The starting design was a 69-residue helical minibinder, set against a helix and a neighbouring loop of its target, an NTP-PPase-like protein.

Target sequence: MCKTTDIIDTRLWQKLSARIHKASVSKGFWDEDHPLNHCIMLVVCELCEAIDADRKGRYAKKIVAIDQLYDHAFPIVYETHIKGSVEEELADTAMRLLDIIARMGWVIDDIVRPSCVSFSNYGSFPLLCYSITEDLVCREFGDRYAVLWAFYKVLAIAYQYDIDLLEYIELKMRYNKHRPKLHGRRY

Starting binder: MSEEEEEKKREIIEELKKYHEGIKKNPKVLKDPEIREKVEDSILDLLMDKYPDIDEKELRNTLNVMMAQ

Co-folded model of the target and the binder:
Amino acid sequence: MCKTTDIIDTRLWQKLSARIHKASVSKGFWDEDHPLNHCIMLVVCELCEAIDADRKGRYAKKIVAIDQLYDHAFPIVYETHIKGSVEEELADTAMRLLDIIARMGWVIDDIVRPSCVSFSNYGSFPLLCYSITEDLVCREFGDRYAVLWAFYKVLAIAYQYDIDLLEYIELKMRYNKHRPKLHGRRY
Amino acid sequence: MSEEEEEKKREIIEELKKYHEGIKKNPKVLKDPEIREKVEDSILDLLMDKYPDIDEKELRNTLNVMMAQ
């Protein structure tokens, strides 16, 4: 199951958004309220990491039954094969957007993707990331639209690149469970 | 040994080195022999899945040599 556009269930993504936000709050990321521009720049950082991974050809290798690994082996295998990959950075991008969506109380209703398919067929990976960045910075049609549209475009990139984004989000959530508050960062 | 087999062996050794580096960064795994054995078994199982023709004894011996350093 590697094509996200054919199986997107808005209820599934809404529940995942809430799960991601609950985990983010538990790790202290919302102990202080942050303006939306702060959150957007952290999304842009993840997009830049994805570009760097793509430039270097760092794509994760498929690992059968990685979700069933012994708990102490999982982070070692994750860090060896997934850390710093395009798949991870796109998952991080999506998770930050879903965290914002839940924080703001926005509903993920029908996912309309005709331009998303057309979008992902144009341009290099950096140009696709530029298009998302432009939407997030300009927010021409408001904050909610910009964040949701950015999320749909990340799904479209994952679809075009044959990346099971949901799988990598779940793996990242498992990886994050063992990390300290703020994942050891200042924010 | 053919060129293909030699290249595959180099890939396996390089992957083992990465796992070894990961184990070295994890004090719980390093210091508890029971946890370390389970981690090593999990890693070897993954490698044997990926490379089904690999000799498990050779792979484990290579890992043991790395861990002794």

From binder helix 1, E15, K18 and Y19 covered the target's V77, T80 and H81. From helix 3, I35, K38, V39 and L46 lay along the target's I63, L69, Y70, H72, A73 and V77. All structures and binding changes here were computed, and none was measured at the bench.

## Design 1: I35L + L46E

Binder I35 rested on the target's H72, and L46 on its I63, L69 and V77. With both replaced, computed binding fell sharply, and the model could not place the binder reliably. Burying a glutamate among three hydrocarbon side chains was probably costly, though I35L may have contributed.

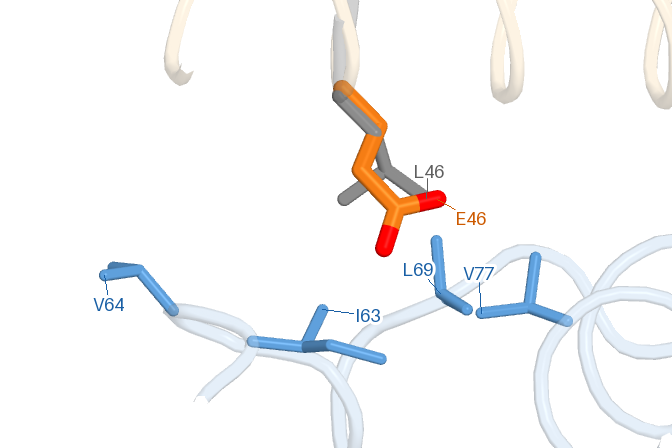
L46E overlaid on the earlier pose near target I63, L69 and V77, with the old side chain gray, the new one orange and target residues blue. In every panel, a dashed line is a polar contact in that particular model; the text goes by what most predictions agree on, which may be fewer bonds.

## Design 2: Y19K + I35L + K38M

Y19 lay across the target's V77, T80 and H81 and hydrogen-bonded to that histidine, while I35 met target H72 and K38 met target Y70. This design came out far behind in the prediction, without a dependable pose. Lysine lacks tyrosine's broad ring, a plausible but unisolated cause.

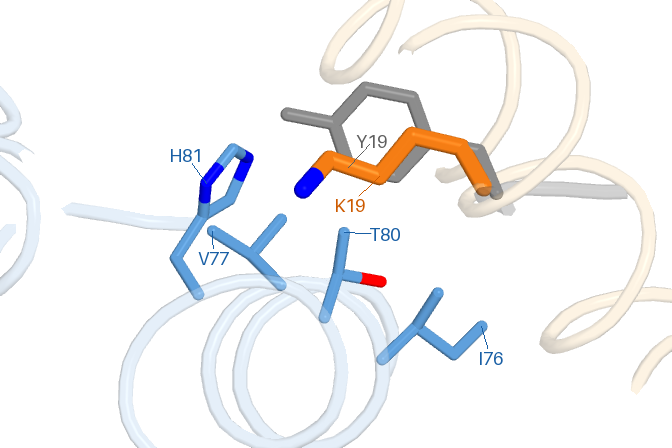
Y19K overlaid on the earlier pose, with target V77, T80 and H81.

## Design 3: E15K + N61M

E15 packed against the target's H81 and hydrogen-bonded to it; the binder's N61, in helix 4, had no regular partner. By the model, the variant was much less likely to bind, and its placement was uncertain. Reversing the charge beside the histidine seemed the likelier culprit.

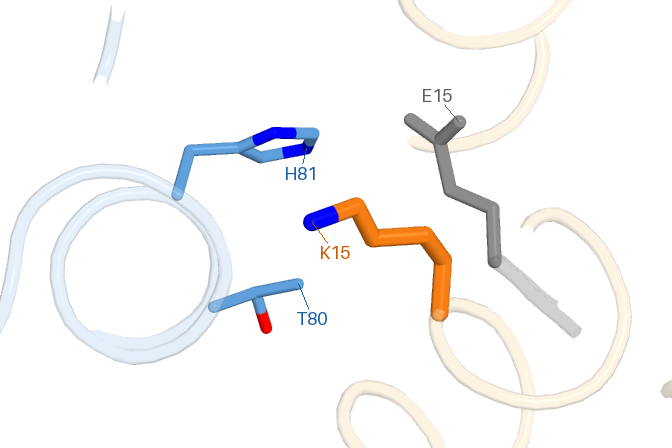
E15K beside target T80 and H81.

## Design 4: E15L + N26Y

These edits removed E15's hydrogen bond to target H81 and enlarged N26, a loop residue that only grazed target H72. Computed binding went up, making this the running best. Y26 lay on the target's P75 and I76 and hydrogen-bonded to its E79, and binder I23 now reached I76 too. L15 only brushed target T80 and H81. Tyrosine offers both a nonpolar face and a hydroxyl, so it probably supplied the gain, although the edits were not separated.

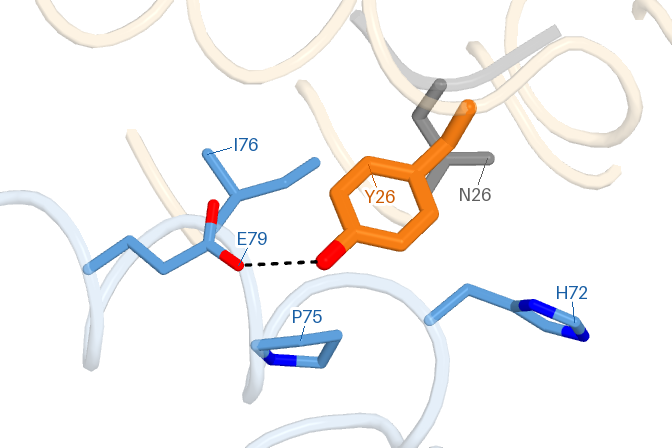
N26Y among target H72, P75, I76 and E79.

## Design 5: L15N + G22R + I35F

L15 sat lightly by target T80 and H81, G22 skimmed target I76, and I35 leaned on target H72. The prediction put this design far behind the running best and gave no trustworthy arrangement. Arginine and phenylalanine may have crowded spaces that had held smaller residues.

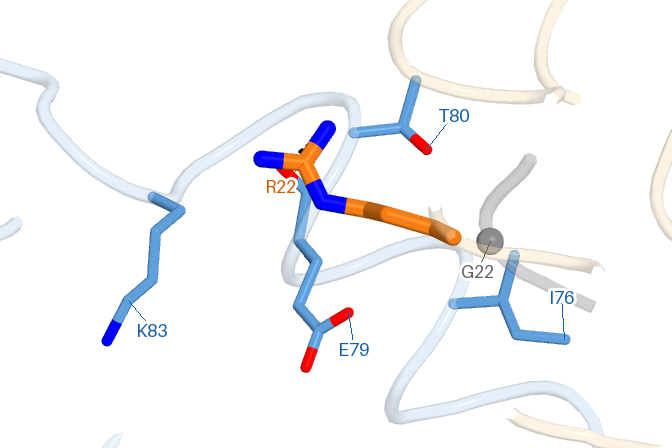
G22R near target I76, E79 and T80.

## Design 6: K38M + V39E + L46F

All three edits fell in helix 3, where K38 touched the target's Y70, V39 its Y70, H72 and A73, and L46 its L69 and V77. Computed binding dropped steeply, leaving the pose unresolved. A buried charge at 39 or an oversized ring at 46 could each explain that.

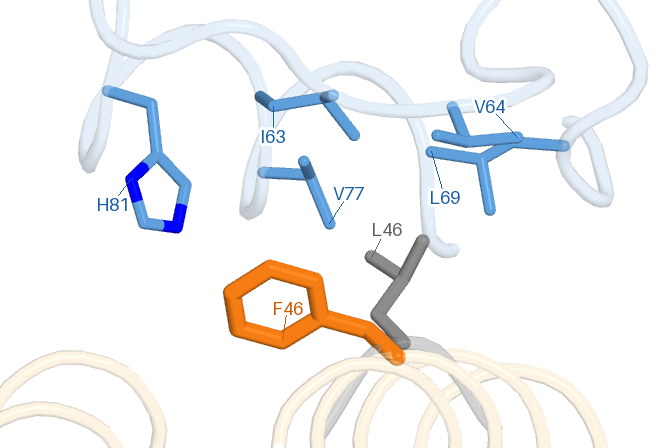
L46F overlaid on the earlier pose, with target I63, L69 and V77.

## Design 7: Y19A + Y26A

Y19 covered target V77, T80 and H81, Y26 covered target P75 and I76, and each made a hydrogen bond. Cutting both to alanine left the binder far less likely to bind, by the model, with no settled position. The tyrosines evidently mattered as a pair, but their individual shares remained unknown.

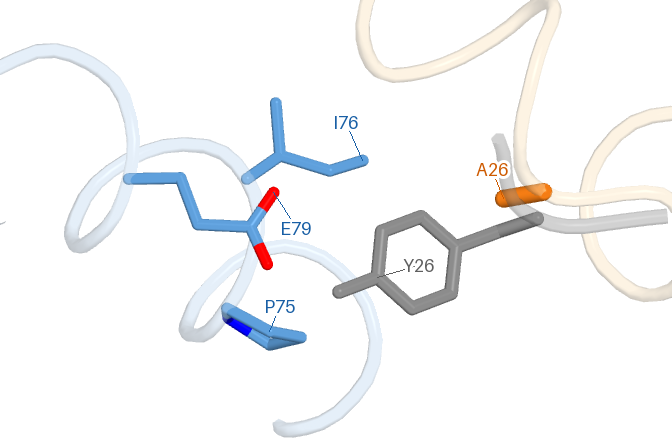
Y26A overlaid on the earlier pose, with target P75, I76 and E79.

## Design 8: K18R + G22A + S42N

K18 rested on target T80, G22 was just within reach of target I76, and S42 skimmed target L69, Y70 and A73. The design finished about level in the prediction and was not kept. R18 still met T80, A22 packed against I76, and N42 contacted L69 and A73 while hydrogen-bonding to the backbone of Y70. Binder L15, Y19 and V29 also gained contacts. Why these additions brought no benefit was unclear.

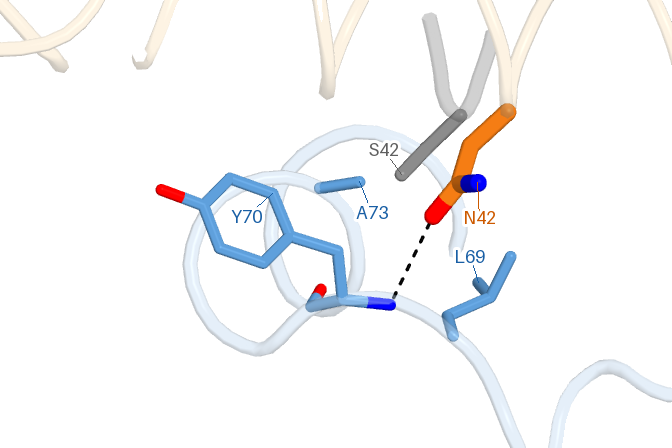
S42N beside target L69, Y70 and A73.

## Design 9: K18S + Y19R + K50Q

K18 and Y19 shared the target's T80, with Y19 also on its V77 and H81; K50 had no lasting contact. Computed binding went far down, and no convincing complex emerged. Arginine, like lysine, probably suited tyrosine's partly nonpolar seat poorly, and serine may have been too short to cover T80.

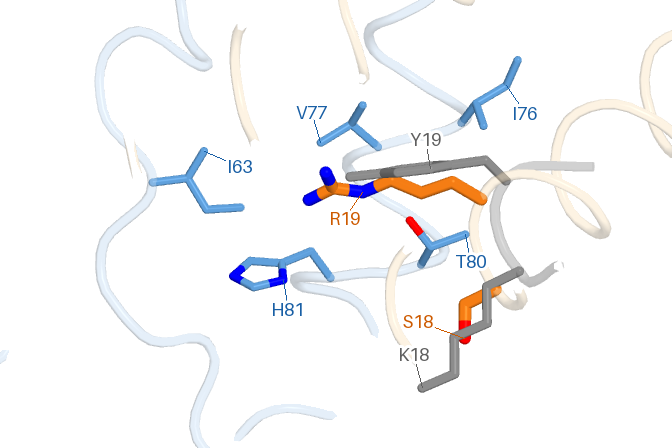
Y19R and K18S, with target I76, V77, T80 and H81.

## Design 10: Y19K + Y26H + K38R

These edits replaced Y19 over target V77, T80 and H81, Y26 over target P75, I76 and E79, and K38 against target Y70. The result trailed far behind in the prediction, its docking uncertain. Losing Y19 was again suspect, and histidine may not have matched Y26's reach.

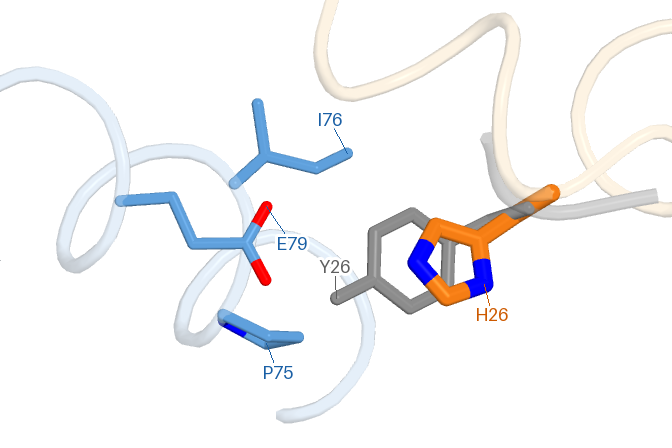
Y26H overlaid on the earlier pose, with target P75, I76 and E79.

## Design 11: K18M + L46I + K50M

K18 lay against target T80 and L46 against target L69 and V77, while K50 had no steady partner. The model rated this design more likely to bind, and it became the running best. M18 kept T80, I46 added target I63, and M50 reached target K61 and H81. Binder L15 also settled onto H81, and Y19 onto target I76. Methionine offers lysine's reach without its charge, so the edits plausibly combined to widen the nonpolar contact.

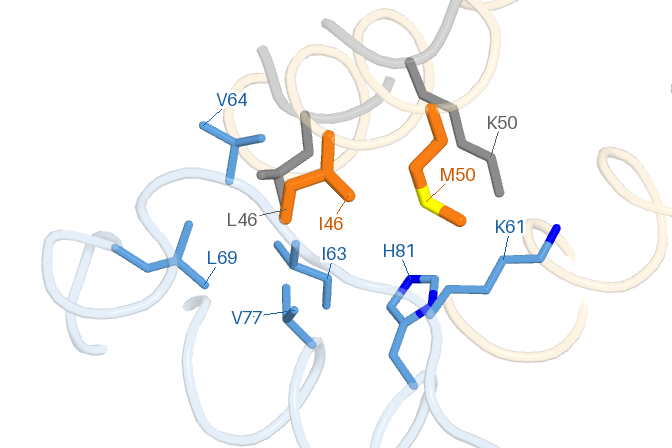
L46I and K50M among target K61, I63, L69, V77 and H81.

## Design 12: L15M + K28Y + V39I

L15 packed on target H81, K28 in helix 2 grazed target H72, and V39 sat against target Y70, H72 and A73. Computed binding fell a long way. Yet M15 kept H81, Y28 rested on H72, and I39 added target I76. Binder M50 gained target I63, while Y26 lost its packing on target E79. The extra bulk may have disturbed the fit, but the contacts did not explain so large a drop.

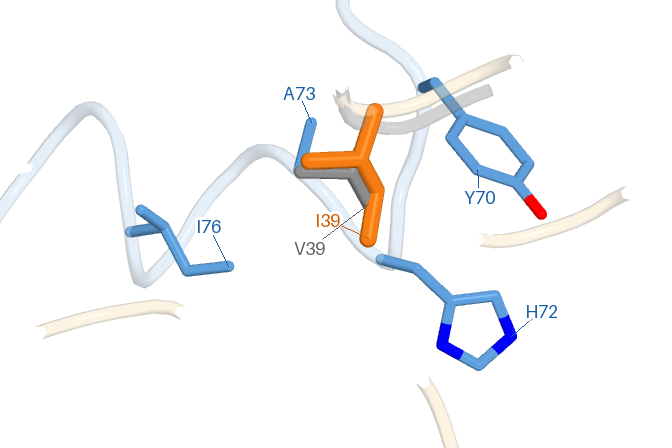
V39I with target Y70, H72, A73 and I76.

## Design 13: Y19I + K25A

Y19 now spanned the target's I76, V77, T80 and H81, and K25 was marginally in touch with its E79. This pair came out far behind in the prediction, with no reliable pose. Isoleucine has neither ring nor hydroxyl, suggesting that nonpolar character alone was not enough at 19, though losing K25's charge near E79 may also have hurt.

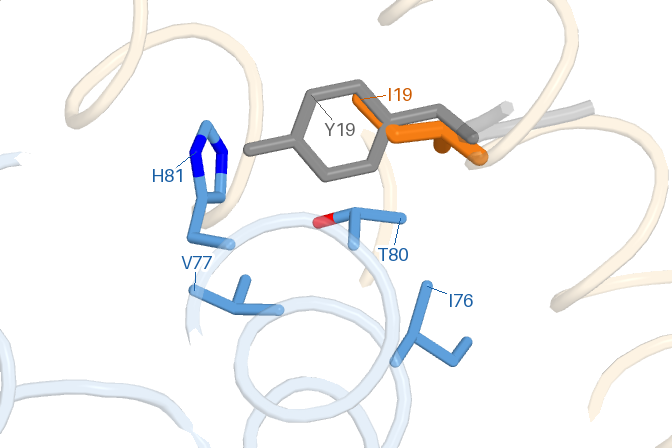
Y19I facing target I76, V77, T80 and H81.

## Design 14: I35L + S42L

I35 contacted target H72, and S42 lay loosely by target L69, Y70 and A73. By the model, binding became much less likely. L35 and binder K28 both met H72, and L42 met L69, but binder V39 lost Y70 and H72, and I46 lost L69. Leucine at 42 may have wedged helix 3 away, although I35L had also appeared in two earlier setbacks.

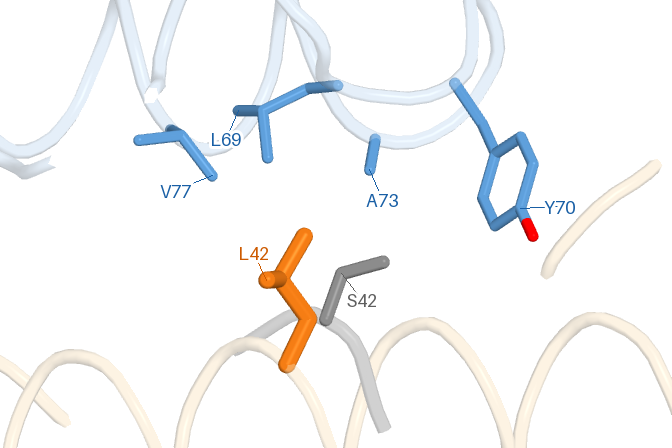
S42L near target L69, Y70, A73 and V77.

## Design 15: G22A + E40V + D49N

G22 lay at the edge of target I76, E40 had no regular partner, and D49 brushed target V64. The design came out ahead in the prediction and took over as the running best. A22 packed against I76, while V40 stayed out of contact and N49 still only brushed V64. Alanine probably filled a small gap and steadied the helix. However, G22A had also been in the level design 8, so removing two negative charges may have mattered too.

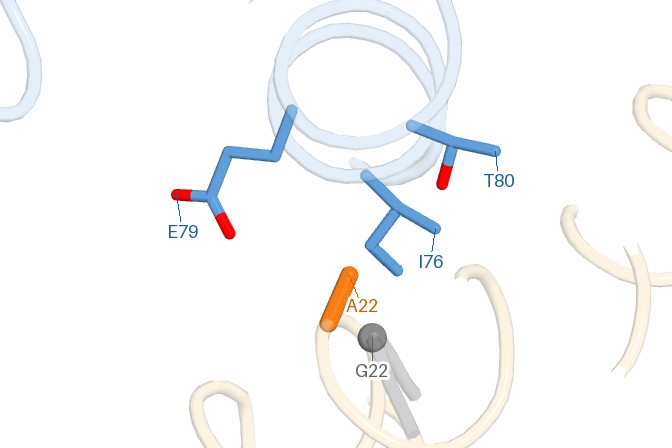
G22A beside target I76, E79 and T80.

## Design 16: E6R + L15E + I46L

E6 made no steady contact, L15 rested on target H81, and I46 on target I63, L69 and V77. Computed binding went down, and the edits were dropped. R6 remained unengaged, E15 left H81 for a salt bridge with target K61, and binder Y51 hydrogen-bonded to that lysine. L46 lost L69. The new polar contacts apparently did not repay the lost packing.

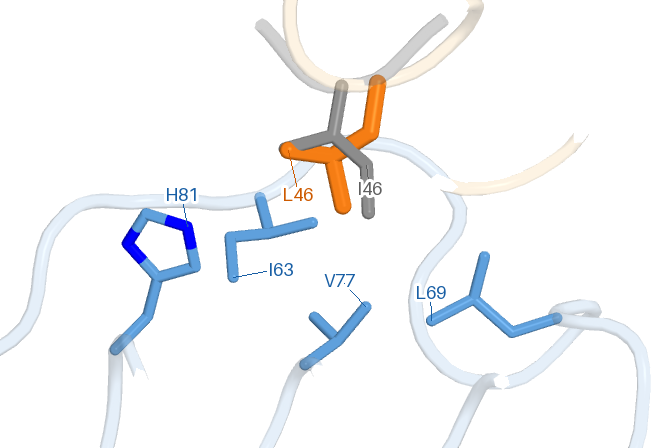
I46L with target I63, L69, V77 and H81.

## What the target wants

Design 15 was the overall best, far ahead of the start in the prediction and with a confidently modelled interface. It carried E15L + K18M + G22A + N26Y + E40V + L46I + D49N + K50M.

Final binder: MSEEEEEKKREIIELLKMYHEAIKKYPKVLKDPEIREKVVDSILDILMNMYPDIDEKELRNTLNVMMAQ

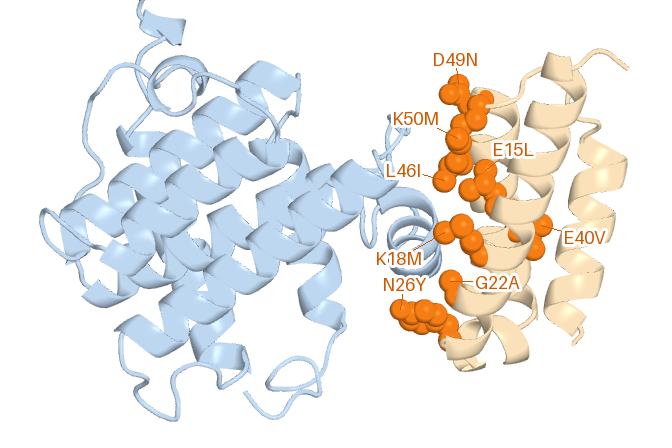
The whole final complex, target pale blue and binder pale orange, with side chains that differ from the start as orange spheres.

The predictions favored two binder tyrosines, each combining packing with a hydrogen bond: Y19 over the target's I76, V77, T80 and H81, and Y26 over its P75, I76 and E79. Around them they favored nonpolar residues, with binder A22, I23 and V29 against target I76, M18 on target T80, and L15 and M50 at target H81. On helix 3, they favored compact branched side chains: I35 and V39 toward target H72, and I46 toward target I63, L69 and V77. Binder K38 lay along target Y70, while binder E11 and K25 formed salt bridges with target K61 and E79, respectively.

Because edits always came in groups, individual preferences remain inferences. The predictions argued against replacing Y19 or I35, putting a charge at binder positions 22, 39 or 46, and adding substantial bulk at 22, 42 or 46.